Mutations in an antibody Fv designed against a Lachnospiraceae acyl carrier protein

The binder, an antibody Fv, covers a largely helical patch and the adjoining loops of an acyl carrier protein from Lachnospiraceae. This surface mixes exposed hydrophobic side chains with polar and mostly acidic neighbours. All complexes are computer models, and the binding outcomes are predicted from them rather than measured.

Target sequence: MKDVKGTIIKIIAEYLDKEEAEISPTATFSEIGLDSLDIMELVMQMQEELDCKIELSQEITTIDKLVELIEKQ

Starting design: VH: QVQLVQSGAEVKKPGASVKVSCKASGYTFTDYLIHWVRQAPGQGLEWVGWINPDLNLMFYAQKFRGRVTMTRDTSISTAYMELSRLRSDDTAVYYCARSVGKDDLLAAGYWGRGTLVTVSS VL: QAVLTQPPSVSGAPGQRVTISCTGSSSNNRKRDDVHWYQQLPGTAPKLLIYGNSNRPSGVPDRFSGSKSGTSASLAITGLQAEDEADYYCQSAGDSGDHAVFGGGTQLTVL

The predicted pose of the binder on its target:
């Protein structure tokens, strides 16, 4: 089993040039400083690294919600 | 060869809605963005927004937020743009366009022929 | 708000070089700040000429070139031909948060 949350946090941290500990999984993407173009680029990378399909919805506003979506598959 | 085939011209009254379709062929539909761009008669180009068909993720230009909805049906490789509460200054040719590449997401490399939407009383 | 400024018109004689400026783009060295250029022949859809400041898609002649320095970009057309008579648009990200904004367009006349 891949570590979904750990992988997502790593990808976002590298994208923002931050430490993984600085990435709040309960903050909204907007609060982290990510707009929808940033999210698109990150999620495309996540699909590749996690070998999964991600279909977003308006509810998916935080890392924790994104992890829940992916792990439900 | 990449093709984007758009639905036919529409005539609408003020206050109505219009839904324009864009059927893609010649490539993997979910691998690229679809942009929507409009052009009023005698005017320049105006970006409406984009949809990522794989992610079902959309971004609308600020001018159109609240009135535009972009959707897609991946089973038929088709993107849609719906514009509501039409007014006469929405009269324009509406283009769909595919991003030039997977890494160059904001450049529109392949264009449909356009769909004329006329809004008049 | 994010305005990409282009001259309304430019002209040149056959065989000459013309440039079209596009000012007001961002210089933050992000891909969204790249400038793209489109040609629109009368009665047709736009066609991509240049993307990522300076890249030519397949099928675009090398007499079309693009460059960007700071907030200013330029499209150069050398060996001007009658068929180059068209409208030209630059495109980049806007300061208002929009991911794509077009310049007002430049009408090129070949005299």
């Amino acid at each position: 089993m891949k570590d979904v949350k750990g992988t997502i946090i790593k990808i976002i941290a590298e994208y923002l040039d931050k430490e993984e500990a600085e990435i709040s999984p309960t903050a909204t993407f907007s609060e982290i400083g990510l707009d929808s173009l940033d999210i698109m680029e990150l999620v495309m990378q996540m699909q590749e690294e996690l070998d999964c399909k991600i279909e977003l919805s308006q509810e998916i506003t935080t890392i924790d919600k994104l992890v829940e979506l992916i792990e439900k598959q | 060869q990449v093709q984007l085939v758009q639905s036919g011209a529409e005539v609408k009254k003020p206050g109505a809605s219009v839904k324009v379709s864009c059927k893609a062929s010649g490539y993997t539909f979910t691998d690229y963005l679809i942009h929507w761009v409009r052009q009023a008669p005698g005017q320049g180009l105006e970006w409406v927004g984009w949809i990522n068909p794989d992610l079902n993720l959309m971004f609308y230009a600020q001018k159109f937020r609240g009135r535009v909805t972009m959707t897609r049906d991946t089973s038929i490789s088709t993107a849609y743009m719906e514009l509501s509460r039409l007014r006469s200054d929405d009269t324009a040719v509406y283009y769909c366009a595919r991003s030039v590449g997977k890494d160059d997401l904001l450049a529109a490399g392949y264009w449909g022929r356009g769909t004329l939407v006329t809004v008049s009383s | 708000q994010a305005v990409l400024t282009q001259p309304p018109s430019v002209s040149g004689a056959p065989g000459q070089r013309v440039t079209i400026s596009c000012t007001g783009s961002s210089s933050n060295n992000r891909k969204r700040d790249d400038v793209h250029w489109y040609q629109q022949l009368p009665g047709t859809a736009p066609k991509l000429l240049i993307y990522g400041n300076s890249n030519r898609p397949s099928g675009v002649p090398d007499r079309f070139s693009g460059s960007k320095s700071g907030t200013s970009a330029s499209l150069a057309i050398t060996g001007l031909q009658a068929e180059d008579e068209a409208d030209y648009y630059c495109q980049s990200a806007g300061d208002s948060g929009d991911h794509a904004v077009f310049g007002g367009g430049t009408q090129l006349t070949v005299l």

Numbering is sequential along each chain; binder residues are labelled VH or VL, and unlabelled residues belong to the target. At the start, VH gathers around Met40, both chains touch Leu37, and VL arginines pair with Asp35 and Asp38.

The first trial changes VH leucine 33 to tryptophan and VH leucine 55 to methionine. Both leucines touch Met40, and VH Leu55 also meets Val43 and forms a backbone hydrogen bond with Leu56. The variant ranks far lower than the starting design, which remains the running best. No reliable binding arrangement emerges. Tryptophan may crowd Met40, but the two effects cannot be separated.

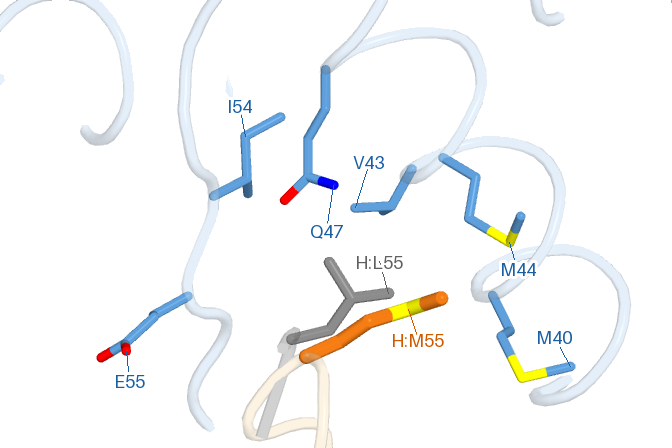
VH leucine 55 to methionine near target Met40 and Val43, with the old side chain gray, the new one orange and target residues blue. Each close-up shows one of several predicted models, with close polar atoms joined by dashes; a bond that most other predictions lack is treated as absent in the text.

The second trial changes VH leucine 55 to valine, shortening the side chain that lies against Met40 and Val43. Computed binding is about the same, and the mutation is not kept. Valine loses Met40 but retains Val43 and the backbone bond to Leu56, suggesting that this position's contact with Met40 is dispensable.

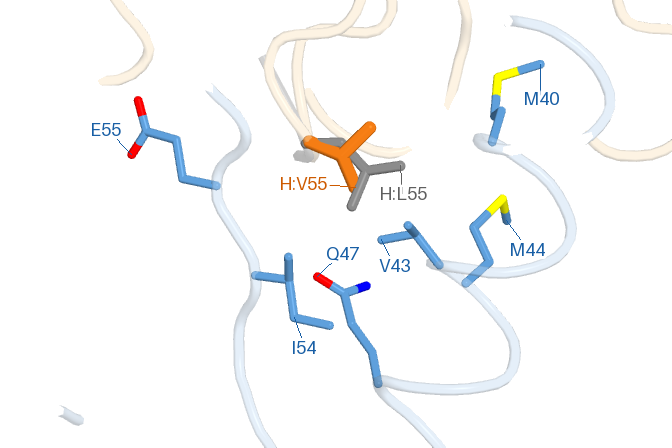
VH leucine 55 to valine beside target Met40, Val43 and Met44.

The third trial mutates VL histidine 99 to glycine, removing a side chain that hydrogen-bonds to Asp35 and touches Leu37. The design ranks higher and becomes the running best. Glycine makes no lasting target contact, but the binder shifts and VH Leu105 reaches Leu37. Removing the ring may let the loops settle more favorably.

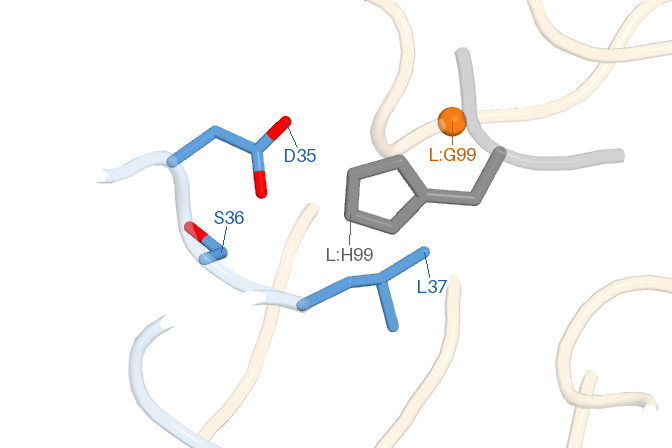
VL histidine 99 to glycine near target Asp35, Ser36 and Leu37.

The fourth trial combines VH asparagine 52 to tyrosine with VL aspartate 98 to asparagine. In the running best, VH Asn52 touches Met40, while VL Asp98 lies against Asp35, Ser36 and Leu37 and hydrogen-bonds to the side chain and backbone of Ser36. Computed binding goes down sharply, and both mutations are dropped. The tyrosine adds contact with Met44, whereas the new asparagine loses Ser36. Those lost bonds may outweigh relief of the charge repulsion with Asp35, though either mutation could be responsible.

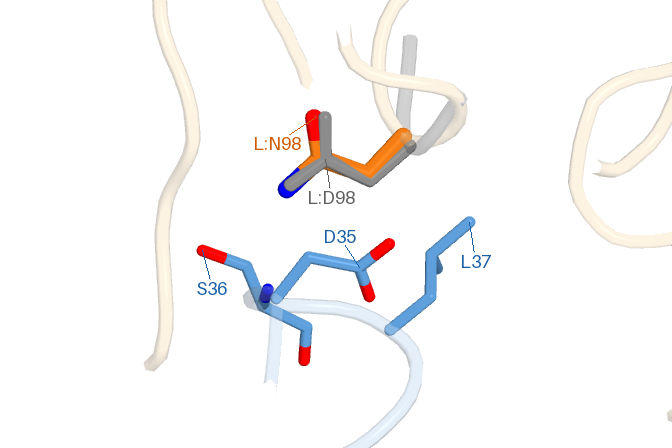
VL aspartate 98 to asparagine beside target Asp35, Ser36 and Leu37.

The fifth trial changes VH tryptophan 50 to lysine and VL arginine 32 to asparagine. The tryptophan rests on Ser36 and Leu37; the arginine touches Leu37 and forms salt bridges with Asp35 and Asp38. The pair is expected to reduce affinity greatly and is discarded. The binder cannot be placed with confidence, plausibly because an aromatic surface and a complementary charge disappear together.

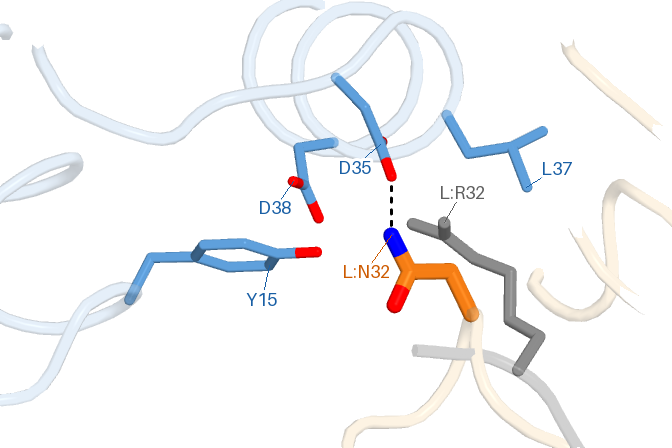
VL arginine 32 to asparagine near target Tyr15, Asp35, Leu37 and Asp38.

The sixth trial mutates VH aspartate 103 to arginine, at a position without persistent target contact. The ranking is essentially unchanged, so the running best stands. Arginine also fails to engage the target, which probably explains why reversing the charge matters so little.

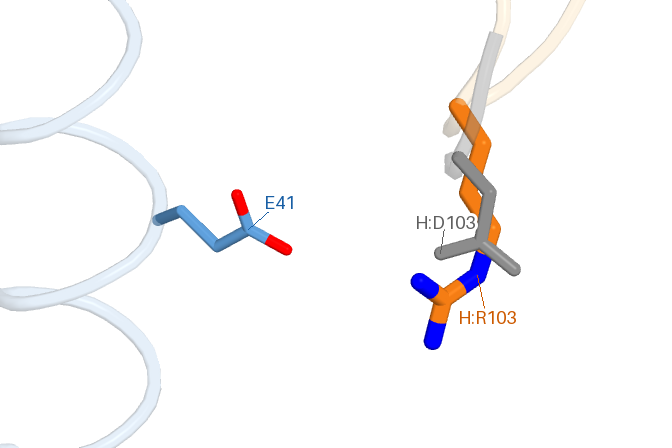
VH aspartate 103 to arginine, shown with target Glu41.

The seventh trial changes VH leucine 106 to tyrosine, where the leucine sits against Leu37. This variant ranks far lower and is set aside. Tyrosine still touches Leu37, and VH Leu57 gains Ile39, so the contacts do not explain the drop. The larger, more polar ring may fit poorly here.

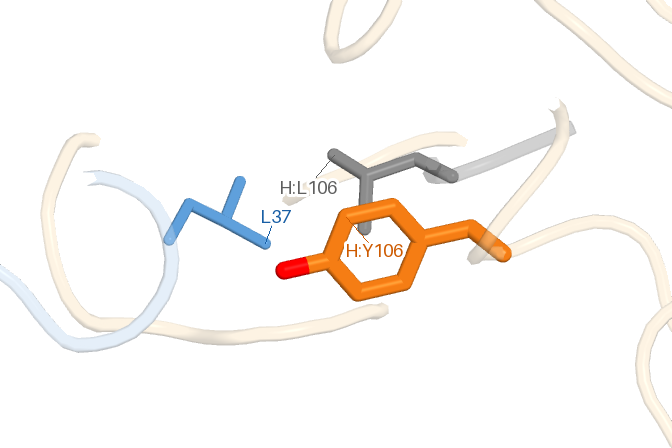
VH leucine 106 to tyrosine beside target Leu37.

The eighth trial mutates VL aspartate 98 to tyrosine, replacing the residue that hydrogen-bonds to Ser36 between Asp35 and Leu37. Computed binding goes down steeply, and the aspartate stays. The modelled complex is too uncertain to assign contacts; an aromatic ring may be too large for this close approach.

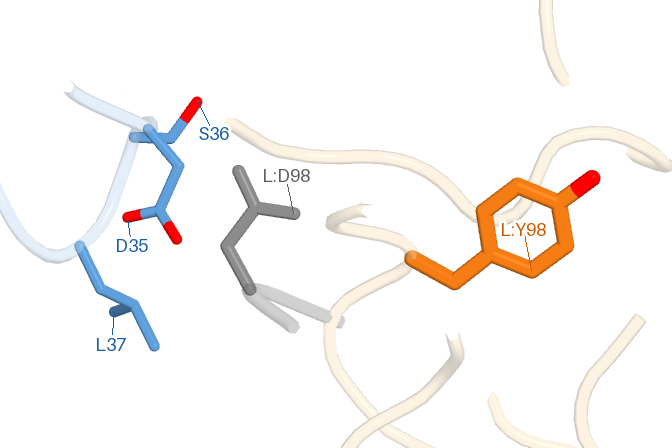
VL aspartate 98 to tyrosine, laid onto the earlier design's pose, near target Asp35, Ser36 and Leu37.

The ninth trial changes the same partner of Ser36, VL aspartate 98, to serine. The design ranks lower and is not kept. Serine hydrogen-bonds to Asp35 and the backbone of Ser36 and Leu37, but loses the bond to the Ser36 side chain. A carboxylate seems better suited to the hydrogen-bond donors at the start of this helix, despite the like charge nearby.

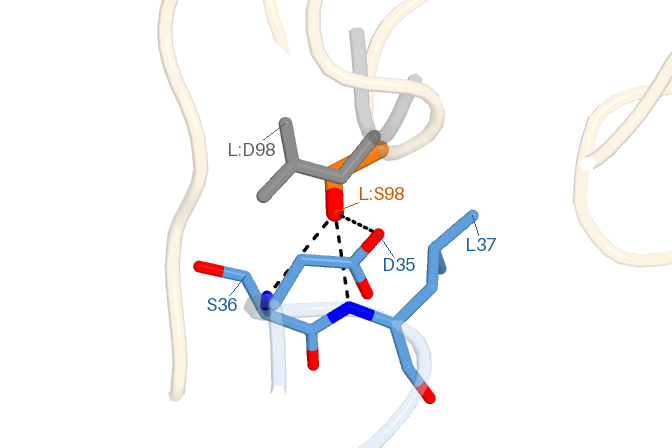
VL aspartate 98 to serine beside target Asp35, Ser36 and Leu37.

The tenth trial mutates VH asparagine 52 to serine, shortening a side chain that meets Met40. The change is expected to reduce affinity substantially and is rejected. Serine still touches Met40, leaving the loss unexplained by contacts. Asparagine may provide a closer fit or support the shape of its loop.

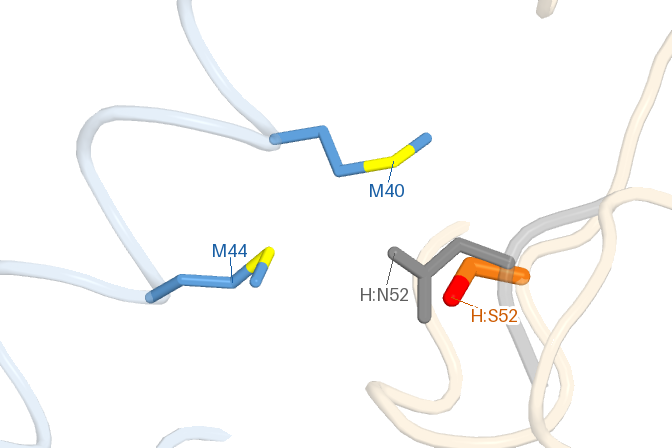
VH asparagine 52 to serine near target Met40 and Met44.

The eleventh trial changes VL glycine 97 to histidine, where the glycine only grazes Asp35 and Leu37. Computed binding goes down, and glycine is retained. Histidine finds no stable partner on the target and may restrict a backbone shape that positions the neighbouring VL Asp98.

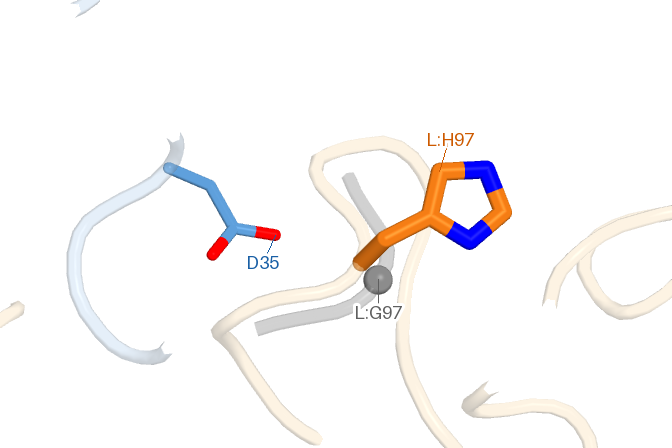
VL glycine 97 to histidine, shown with target Asp35.

The twelfth trial pairs VH leucine 55 to phenylalanine with VL arginine 32 to serine. The leucine contacts Met40, Val43 and the Leu56 backbone, and the arginine engages Asp35, Leu37 and Asp38. The variant ranks far below the running best and is dropped. It has no dependable modelled pose. Crowding by phenylalanine, lost salt bridges or both could account for this.

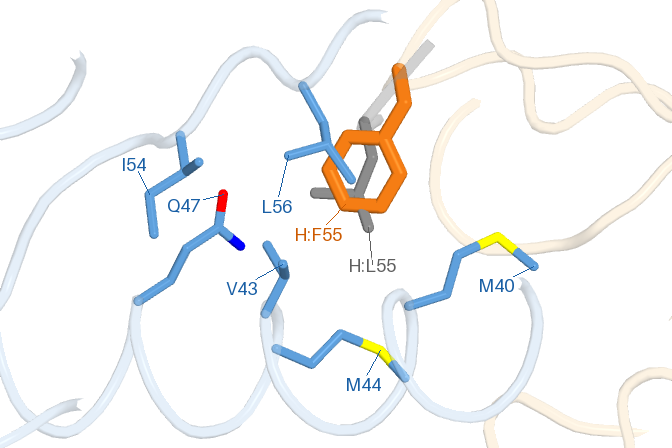
VH leucine 55 to phenylalanine near target Met40, Val43, Met44 and Leu56.

The thirteenth trial changes VH leucine 55 to threonine and VH leucine 57 to aspartate. Between them, these leucines cover Met40, Val43 and Leu56. A large reduction in affinity is expected, and neither mutation is carried forward. The binder's placement is again uncertain. Polar groups, particularly a charged one, are probably costly against this hydrophobic patch, although neither mutation is tested alone.

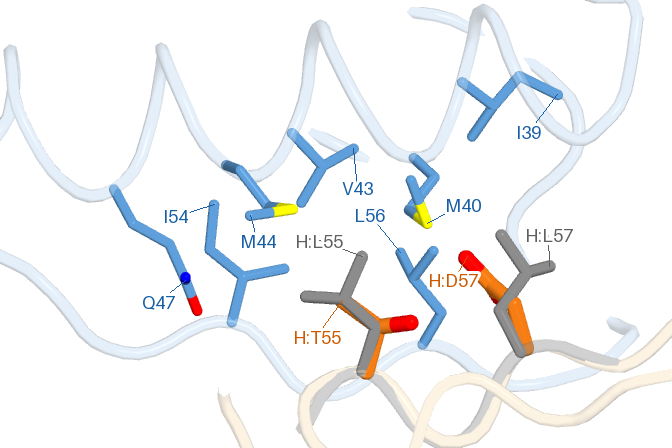
VH leucine 55 to threonine and VH leucine 57 to aspartate, laid onto the earlier design's pose, near target Ile39, Met40, Val43 and Leu56.

The fourteenth trial combines VH serine 99 to alanine with VH leucine 105 to tyrosine. The serine has no consistent target contact, while the leucine touches Leu37, Met40 and Glu41. Computed binding goes up, and both mutations enter the running best. Tyrosine keeps Leu37 and Met40 and hydrogen-bonds to Glu41; alanine does not engage the target. Elsewhere, VH Asn56 bonds to the Leu56 backbone and VH Leu57 reaches Ile39. A ring tipped with a hydroxyl plausibly suits this boundary between hydrophobic and acidic surface, but alanine may contribute indirectly.

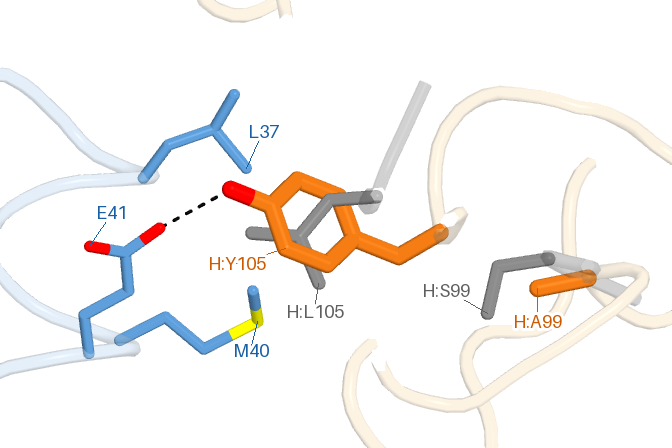
VH leucine 105 to tyrosine and VH serine 99 to alanine, shown with target Leu37, Met40 and Glu41.

The fifteenth trial mutates VH leucine 57 to tyrosine, where the leucine now rests on Ile39, Met40 and Leu56. The mutation is expected to enhance affinity and is kept. Tyrosine preserves those contacts and adds Ser36, while VH Tyr105 settles against Glu41. The broader coverage seems to outweigh the loss of the bond from VH Asn56 to Leu56 and of the packing between VL Asp98 and Leu37.

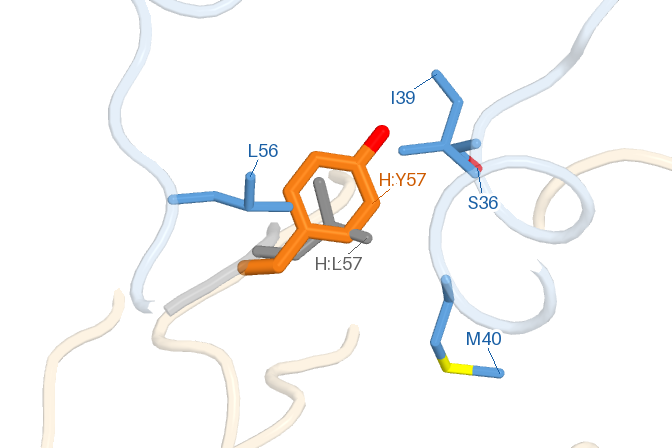
VH leucine 57 to tyrosine beside target Ser36, Ile39, Met40 and Leu56.

The best design overall ranks far higher than the start and has a confidently predicted interface. It carries VL histidine 99 to glycine, VH serine 99 to alanine, VH leucine 105 to tyrosine and VH leucine 57 to tyrosine.

Final design: VH: QVQLVQSGAEVKKPGASVKVSCKASGYTFTDYLIHWVRQAPGQGLEWVGWINPDLNYMFYAQKFRGRVTMTRDTSISTAYMELSRLRSDDTAVYYCARAVGKDDYLAAGYWGRGTLVTVSS VL: QAVLTQPPSVSGAPGQRVTISCTGSSSNNRKRDDVHWYQQLPGTAPKLLIYGNSNRPSGVPDRFSGSKSGTSASLAITGLQAEDEADYYCQSAGDSGDGAVFGGGTQLTVL

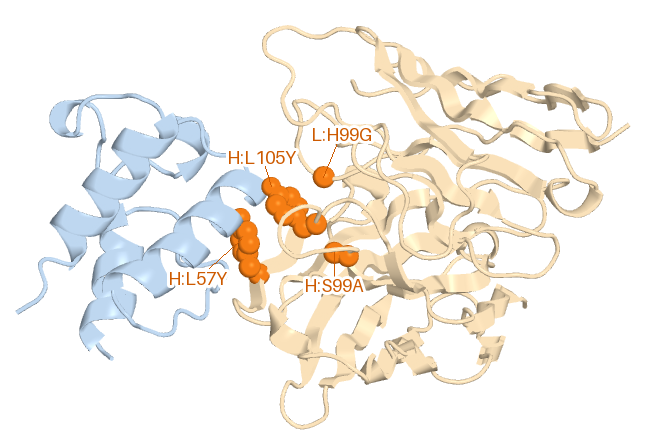
The whole final complex, with the target pale blue, the binder pale orange and side chains that differ from the start as orange spheres.

The predictions favor a binder that encloses Leu37 and Met40 with closely fitted, mostly hydrophobic side chains: VH Leu33, VH Trp50 and VH Leu106, with asparagine at VH 52 and leucine or valine at VH 55. Tyrosine is favored at VH 57 and, together with VH Ala99, at VH 105, where it reaches Glu41. Around this core, the modelled interface pairs VL Lys31 and VL Arg32 with Asp35 and Asp38, VH Asp54 with Lys53, and VH Arg72 with Glu55. Ser36 is best served by aspartate at VL 98, flanked by glycines.

The predictions disfavor histidine at VL 97 or VL 99, serine or tyrosine at VL 98, serine at VH 52 and tyrosine at VH 106. On the weaker evidence of paired mutations, they also argue against adding aromatic bulk at VH 33 or VH 55, placing charges at VH 50 or VH 57, and removing VL Arg32.